The target was a SnoaL-like domain-containing protein from Eurotiomycetes, possibly a single domain of it.

Target sequence: MSSRDAVIEALERRLKILEDKDALWTLMNRYCYTCDNYMFQEFANFFTEDATLNFEEWGELKGREAILKATEVEGAFQGLQHSMTNIAFHVDGSDAASATGYLNFYATPDRSKPEIHYGFGGPYSFTYRRTQDGWKVTSQRLRKHWAQGEDTKGLFTAKK

Starting minibinder: GFTEKERRLLAEMAAALAMAERYFERAQNGGPNSEEDQRKAKRYVRQFRNALERLREDLRRRS

Structure prediction before any mutation:
């Protein structure tokens, strides 16, 4: 490997890391968008077949199908909004990556009464794997640091 | 080593990459211009790749 090749490869590695971060950022935006727009199969497809999702009241969900089933219940709300902030991606050019950030989530049963809703949020963490179909989530963990309003449908506060 | 032309291409690549990194970071932090910042970042990525192709062509010619 020539020293000229090493210089070029260092710049290419920086570009690869940037492009991977952009792809993960796009994935996380699509994650929020698809769930909020009731595209639950597309949402589930952002996870690997063997992915896990850990949410305190629900425990650990194992596999894409379990994640889909748990998420589909959100279809009972007329308004859904996932917002993530302060996302920090950890990307090194390999086929693995991770992120930390925070969730703010709101679910409104009846959009004609938007003041009546349930919201919660807290730290999110994710791991990802590069696949032939793009980056996918391999694990997700959410801790609930705050909640507001009443979960009138019982979907986010019921155990399991 | 690199010729003077090749050094200029490398500088162009490094500058484009730095700009792409800056605009991606701005887009990631949110705000009303996030989509425009992402588009700017992608334009600089294209500038990087164009300069890289020119550099590789020059290296091939003198190898």
């Amino acid at each position: 490997m020539s020293s000229r090749d090493a210089v070029i490869e260092a710049l290419e590695r920086r570009l690869k890391i940037l492009e991977d971060k952009d792809a993960l950022w796009t994935l996380m935006n699509r994650y929020c968008y698809t769930c909020d727009n009731y595209m639950f199969q597309e949402f589930a497809n952002f996870f690997t077949e063997d992915a896990t999702l850990n949410f305190e009241e629900w425990g650990e969900l194992k596999g894409r199908e379990a994640i889909l089933k748990a998420t589909e219940v959100e279809g009972a709300f007329q308004g859904l909004q996932h917002s993530m902030t302060n996302i920090a991606f950890h990307v090194d050019g390999s086929d693995a990556a991770s992120a930390t950030g925070y969730l703010n989530f709101y679910a409104t049963p009846d959009r004609s009464k938007p003041e009546i809703h349930y919201g919660f949020g807290g730290p999110y963490s994710f791991t990802y794997r590069r696949t032939q179909d793009g980056w996918k989530v391999t694990s997700q963990r959410l801790r609930k640091h705050w909640a507001q309003g009443e979960d009138t449908k019982g979907l986010f506060t019921a155990k399991k | 080593g690199f010729t003077e032309k090749e050094r200029r291409l490398l500088a162009e690549m490094a500058a484009a990459l730095a700009m792409a990194e800056r605009y991606f970071e701005r887009a990631q932090n949110g705000g009303p211009n996030s989509e425009e910042d992402q588009r700017k970042a992608k334009r600089y990525v294209r500038q990087f790749r164009n300069a890289l192709e020119r550099l590789r062509e020059d290296l091939r010619r003198r190898s």

Every structure and every effect on binding here came from a prediction model, so take them as informed guesses rather than measurements.

## Candidate 1: position 45

We began with V45->M in the binder's second helix, a change predicted to boost binding. The valine had reached only the target's L15, whereas methionine also lay against L18, E19 and D22. A longer, flexible side chain probably covered more of this target helix. The binder's Q38 also gained a hydrogen bond to the target's T26. This candidate became the reference, the design on which further changes were made and judged.

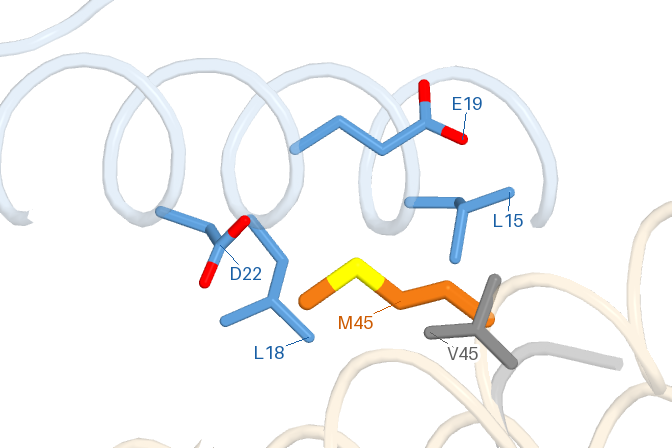
V45->M beside the target's L15, L18, E19 and D22, with the old side chain gray, the new one orange and target residues blue. Throughout, dashed lines are the polar contacts of just the one model drawn; the description keeps to bonds found in a majority of the models.

## Candidate 2: positions 28 and 59

Q28->N + L59->H was predicted to diminish binding sharply. In the binder's first helix, Q28 had rested against the target's W25 and F89 and hydrogen-bonded to the backbone of I87. Asparagine, one carbon shorter, only grazed W25 and I87. In the second helix, L59 had hardly engaged the target, and histidine made no lasting contact. That made Q28->N the likelier cause, though it was not tested alone.

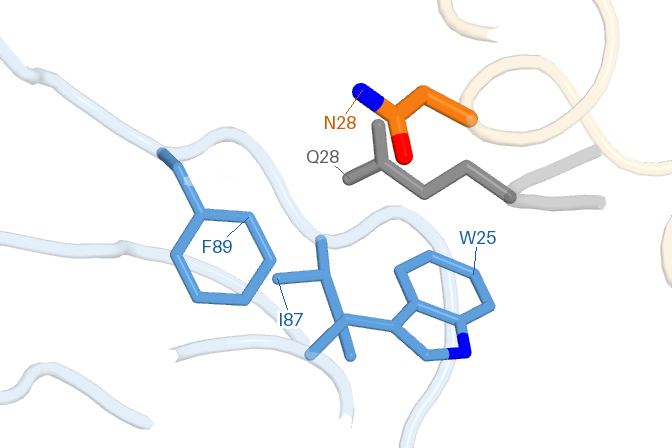
Q28->N with the target's W25, I87 and F89.

## Candidate 3: positions 17 and 27

With L17->W + A27->L, both in the first helix, predicted binding fell steeply. Tryptophan kept the leucine's contact with the target's R14 but traded L15 for L18, and the binder's E21 switched its salt bridge from R14 to K21. The new L27 did lie against the target's W25, which alanine had only brushed. Perhaps the bulky ring disturbed the fit between the helices.

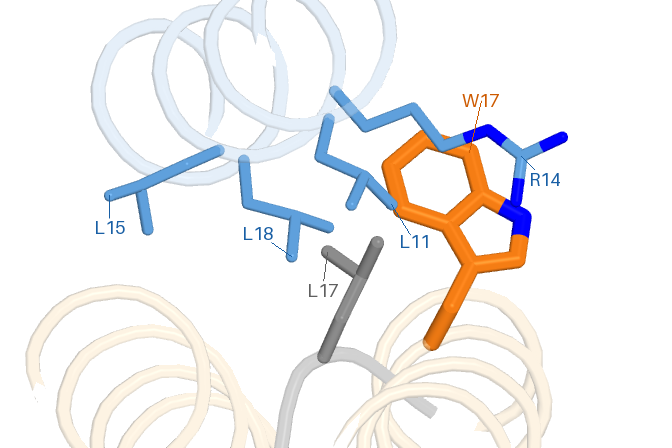
L17->W among the target's L11, R14, L15 and L18.

## Candidate 4: positions 17 and 62

The model predicted that L17->Q + R62->K would diminish binding. Glutamine stayed against the target's R14 but let go of L15, and the binder's E21 again lost its salt bridge to R14. Near the binder's end, lysine no longer sat close to the target's like-charged R4. Any relief from that repulsion may have been outweighed by putting a polar group where leucine had met leucine.

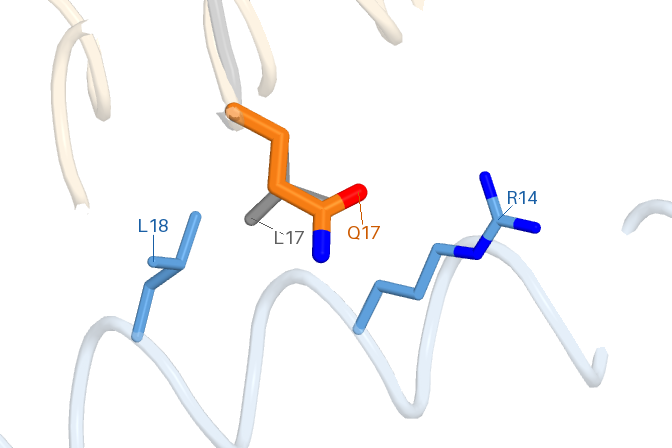
L17->Q with the target's R14 and L18, the old binder overlaid on the new pose.

## Candidate 5: position 1

G1->W left predicted binding about the same. The glycine in the binder's opening loop had only skimmed the target's R4, while tryptophan lay against S3 and R4. Extra contact at a presumably mobile chain end seemed to be worth little, and the change was not kept.

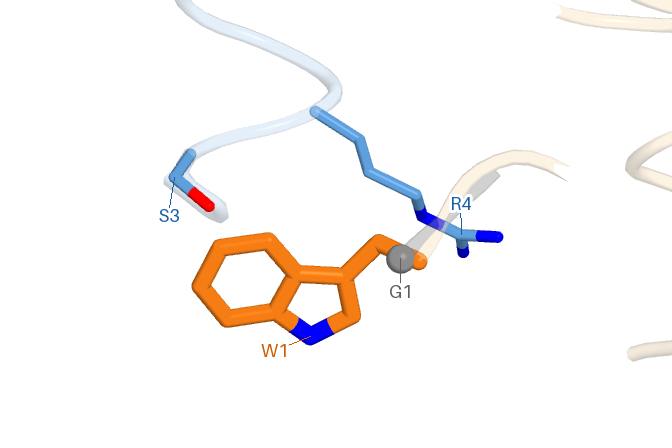
G1->W next to the target's S3 and R4.

## Candidate 6: positions 24 and 56

Next came F24->M + R56->K, which was expected to diminish binding. The phenylalanine in the first helix had spanned the target's L18, K21, D22 and W25, and methionine held all but W25. Lysine preserved arginine's salt bridge to the target's E12. Elsewhere, the binder's Q38 lost its hydrogen bond to T26 and its M45 slipped off D22. The cost could not be assigned to either change alone.

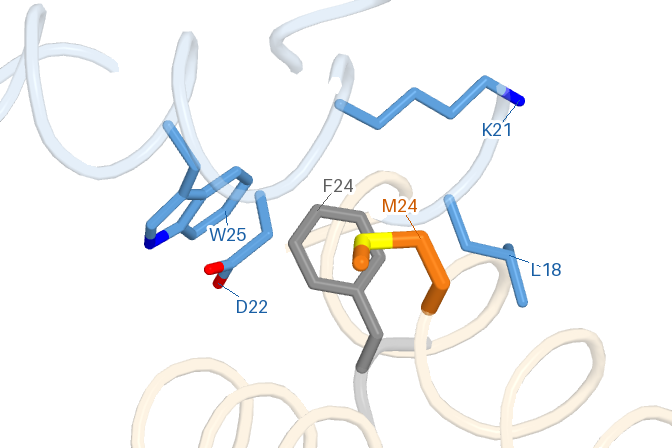
F24->M facing the target's L18, K21, D22 and W25.

## Candidate 7: position 27

A27->W made no appreciable difference to predicted binding. The new ring settled against the target's W25, but the binder's F24 and Q28 both lost touch with that residue. One contact had apparently just replaced others, and the reference stayed.

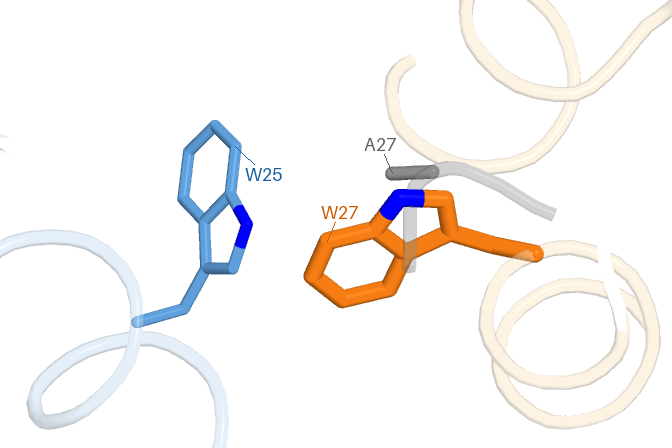
A27->W beside the target's W25.

## Candidate 8: positions 28 and 56

For Q28->G + R56->Q, the prediction was greatly diminished binding. Glycine gave up the contacts with the target's W25 and F89 and the hydrogen bond to I87, and it may also have loosened the binder's helix. Neutral glutamine at 56 could not keep the salt bridge to the target's E12. As in candidate 2, a large loss accompanied a shorter residue at 28.

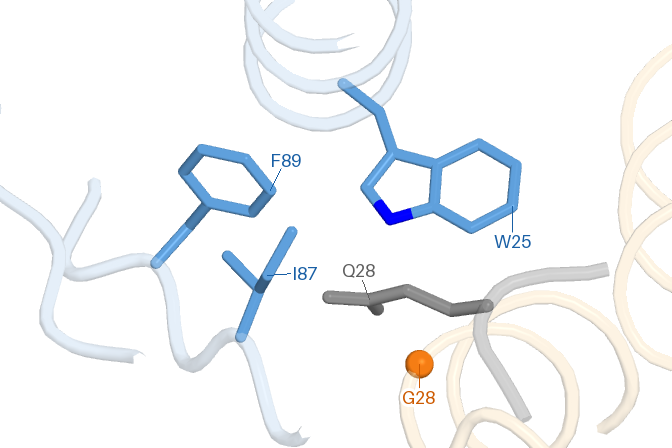
Q28->G with the target's W25, I87 and F89.

## Candidate 9: positions 48 and 49

F48->L + R49->W, neighbours in the second helix, were together predicted to diminish binding severely. F48 had covered the target's L11, E12 and L15, and R49 had formed salt bridges with E12 and E19 while leaning on L15. Each replacement kept only L15. Nonpolar coverage and charge pairing had gone at once, and either could have mattered.

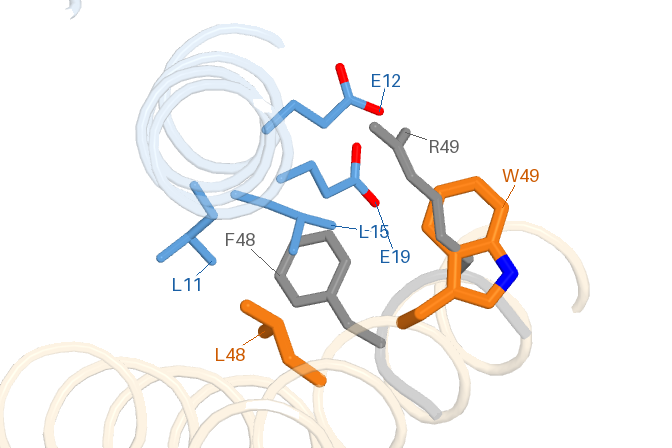
F48->L + R49->W opposite the target's L11, E12, L15 and E19.

## Candidate 10: position 56

R56->M was predicted to leave binding essentially unchanged. The salt bridge to the target's E12 vanished, and methionine merely grazed I8. So this charge pair looked dispensable, which pointed toward Q28->G as the main problem in candidate 8. The reference kept its arginine.

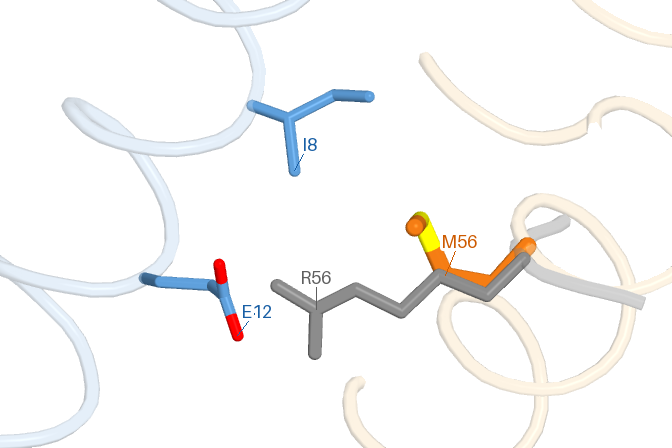
R56->M near the target's I8 and E12.

## Candidate 11: positions 48 and 49

A large drop in predicted binding followed F48->Y + R49->D. Tyrosine retained the ring's contacts with the target's L11, E12 and L15 and added hydrogen bonds to E12's side chain and backbone. Aspartate, however, lost arginine's salt bridges and brought a negative charge toward the target's acidic E12 and E19. That reversal was the more plausible cause.

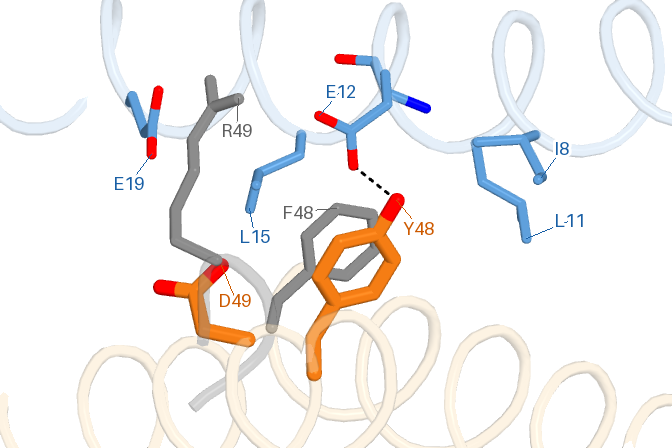
F48->Y + R49->D with the target's I8, L11, E12, L15 and E19.

## Candidate 12: positions 38 and 48

Q38->L + F48->W was computed to diminish binding markedly. In the second helix, Q38 had hydrogen-bonded to the target's D22 and T26, which a leucine side chain cannot do, and L38 lay against W25 instead. Tryptophan met the same target residues as phenylalanine had, though the binder's R49 lost its salt bridge to E12. The missing hydrogen bonds, the bigger ring or both could have been responsible.

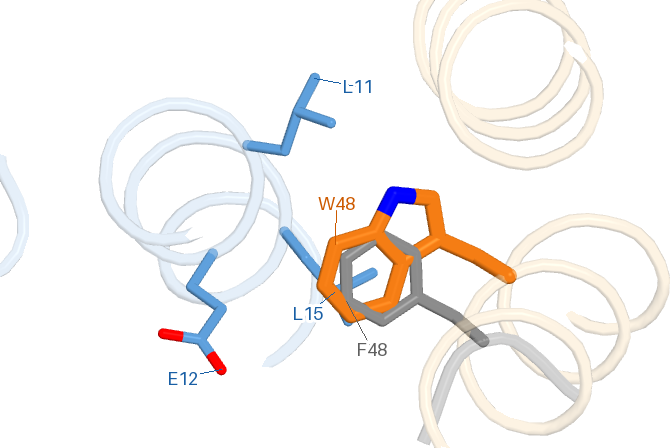
F48->W against the target's L11, E12 and L15.

## Candidate 13: position 24

On its own, F24->E was predicted to diminish binding. Glutamate formed a salt bridge with the target's K21 and still touched L18, but it lost D22 and W25. The new charge pair apparently could not replace a broad nonpolar surface, and the nearby acidic D22 may have made the spot less welcoming.

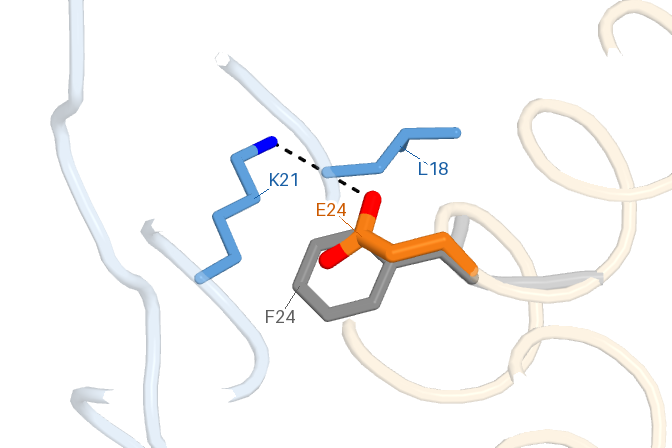
F24->E with the target's L18 and K21, the old binder overlaid on the new pose.

## Candidate 14: positions 41 and 42

A41->M + K42->H, in the second helix, was predicted to boost binding. Alanine had made no lasting contact, whereas methionine reached the target's L18 and D22. Histidine replaced lysine's salt bridge to D22 with a hydrogen bond. Methionine may have filled unused space while histidine kept the aspartate partnered, but neither was tested separately. Both were carried forward with M45 as the new reference.

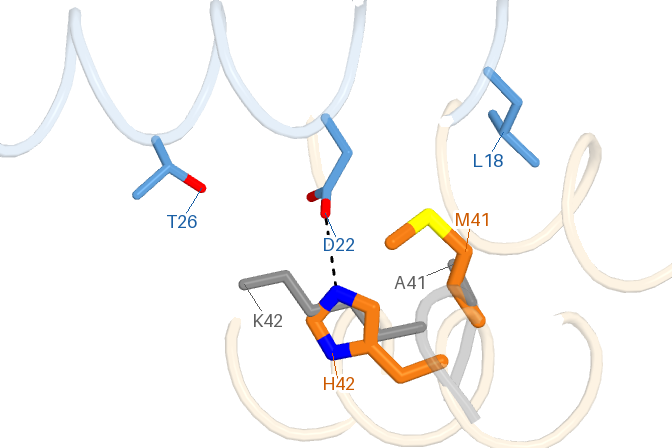
A41->M + K42->H by the target's L18, D22 and T26.

## Candidate 15: position 59

Predicted binding held roughly steady with L59->I. Isoleucine rested against the target's R4, which leucine had only brushed, and the binder's E6 gained a salt bridge to R4 as its F2 lost I8. These shifts at the edge of the interface seemed to matter little, so the reference stood.

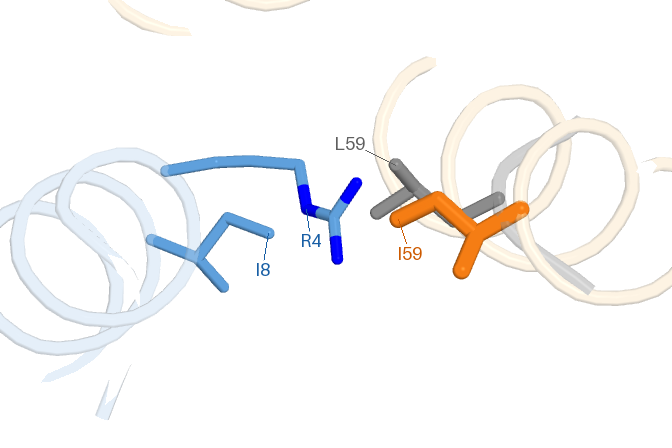
L59->I near the target's R4 and I8.

## Candidate 16: positions 24 and 27

F24->M + A27->L was predicted neither to boost nor to diminish binding noticeably, and was not kept. Methionine again lost the target's W25, but this time L27 covered it, and the binder's Q28 gained a backbone-to-backbone hydrogen bond with I87. That compensation might explain the contrast with candidate 6, although the reference and the residue at 56 differed too.

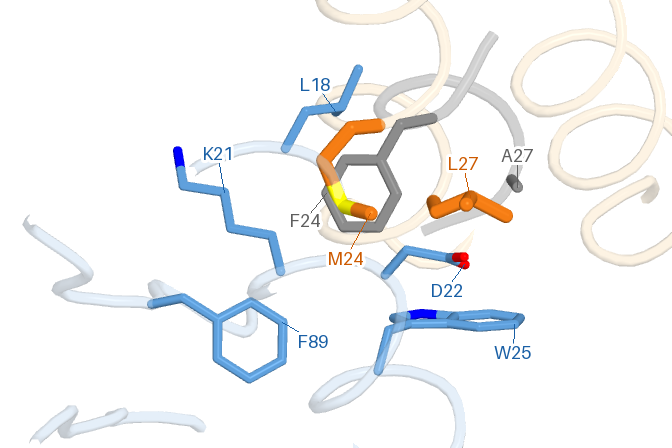
F24->M + A27->L with the target's L18, K21, D22, W25 and F89.

## Candidate 17: positions 1 and 14

The computed effect of G1->R + A14->V on binding was negligible. Arginine, like glycine, only skimmed the target's R4. Valine in the first helix made firmer contact with the target's L11, but the binder's M13 and F48 already covered that residue, perhaps leaving little to gain. Neither change was adopted.

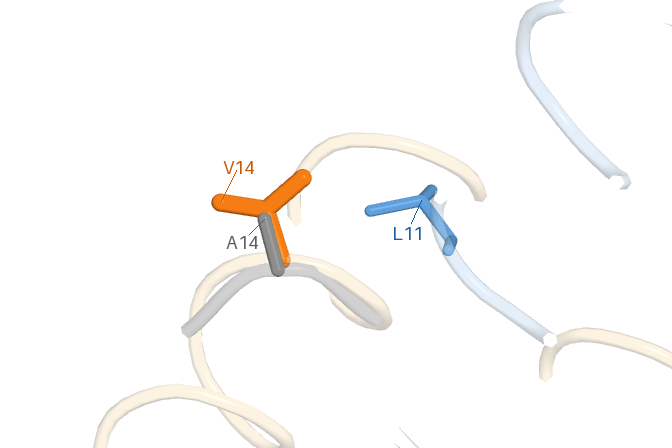
A14->V beside the target's L11.

## Candidate 18: position 48

F48->Y alone gave about the same predicted binding as the reference. Tyrosine kept the target's L11 and L15 and hydrogen-bonded to E12, while the binder's L52 and R56 lost their contacts with E12. It looked like an even trade. Although the reference had changed since, this strengthened the case against R49->D in candidate 11.

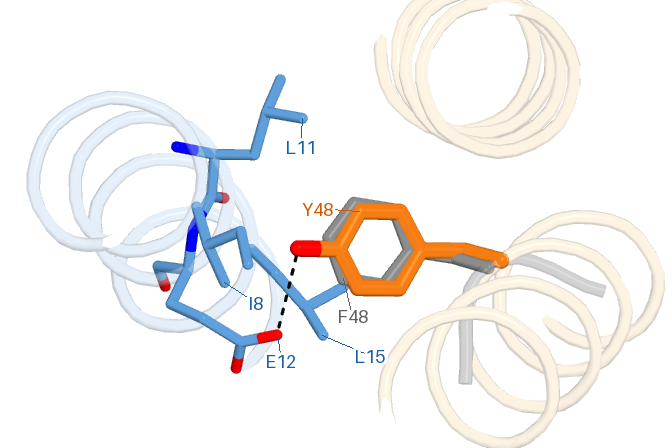
F48->Y with the target's I8, L11, E12 and L15.

## What the predictions favored

The best design was candidate 14, carrying A41->M + K42->H + V45->M. It had a confidently modelled interface and was predicted to bind far better than the starting minibinder.

Final sequence: GFTEKERRLLAEMAAALAMAERYFERAQNGGPNSEEDQRKMHRYMRQFRNALERLREDLRRRS

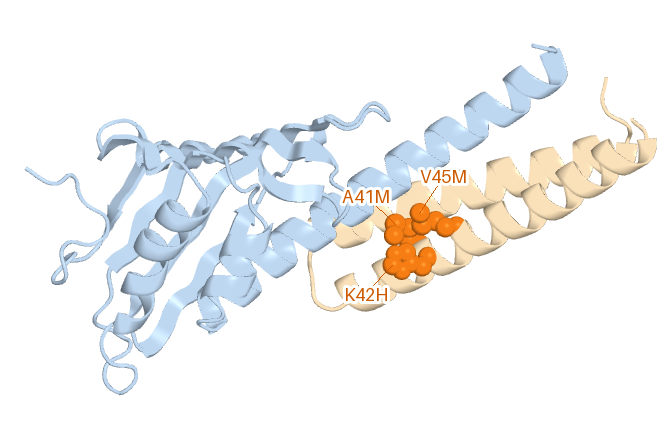
The whole final complex, with the target pale blue, the binder pale orange and the side chains that differ from the start as orange spheres.

So what did this target want? The predictions favored nonpolar cover along its helical stripe of L11, L15 and L18. On the binder, that meant leucine at 17, a large nonpolar residue at 24, phenylalanine or tyrosine at 48, and methionine's reach at 45 and probably 41.

Around that stripe, they favored well-matched polar partners, though the evidence came from paired changes. The binder's Q28 reached the target's W25, I87 and F89, its Q38 and H42 hydrogen-bonded to D22, and its R49 paired with E19.

They argued against an acid at binder position 24 and, less directly, against an acid at 49, a shorter residue at 28, a bulky or polar one at 17, and leucine at 38 combined with tryptophan at 48. The changes tried alone at 1, 27, 56 and 59 made little difference. The predicted gains came from the middle of the binder's second helix, facing the target's L15, L18, E19 and D22.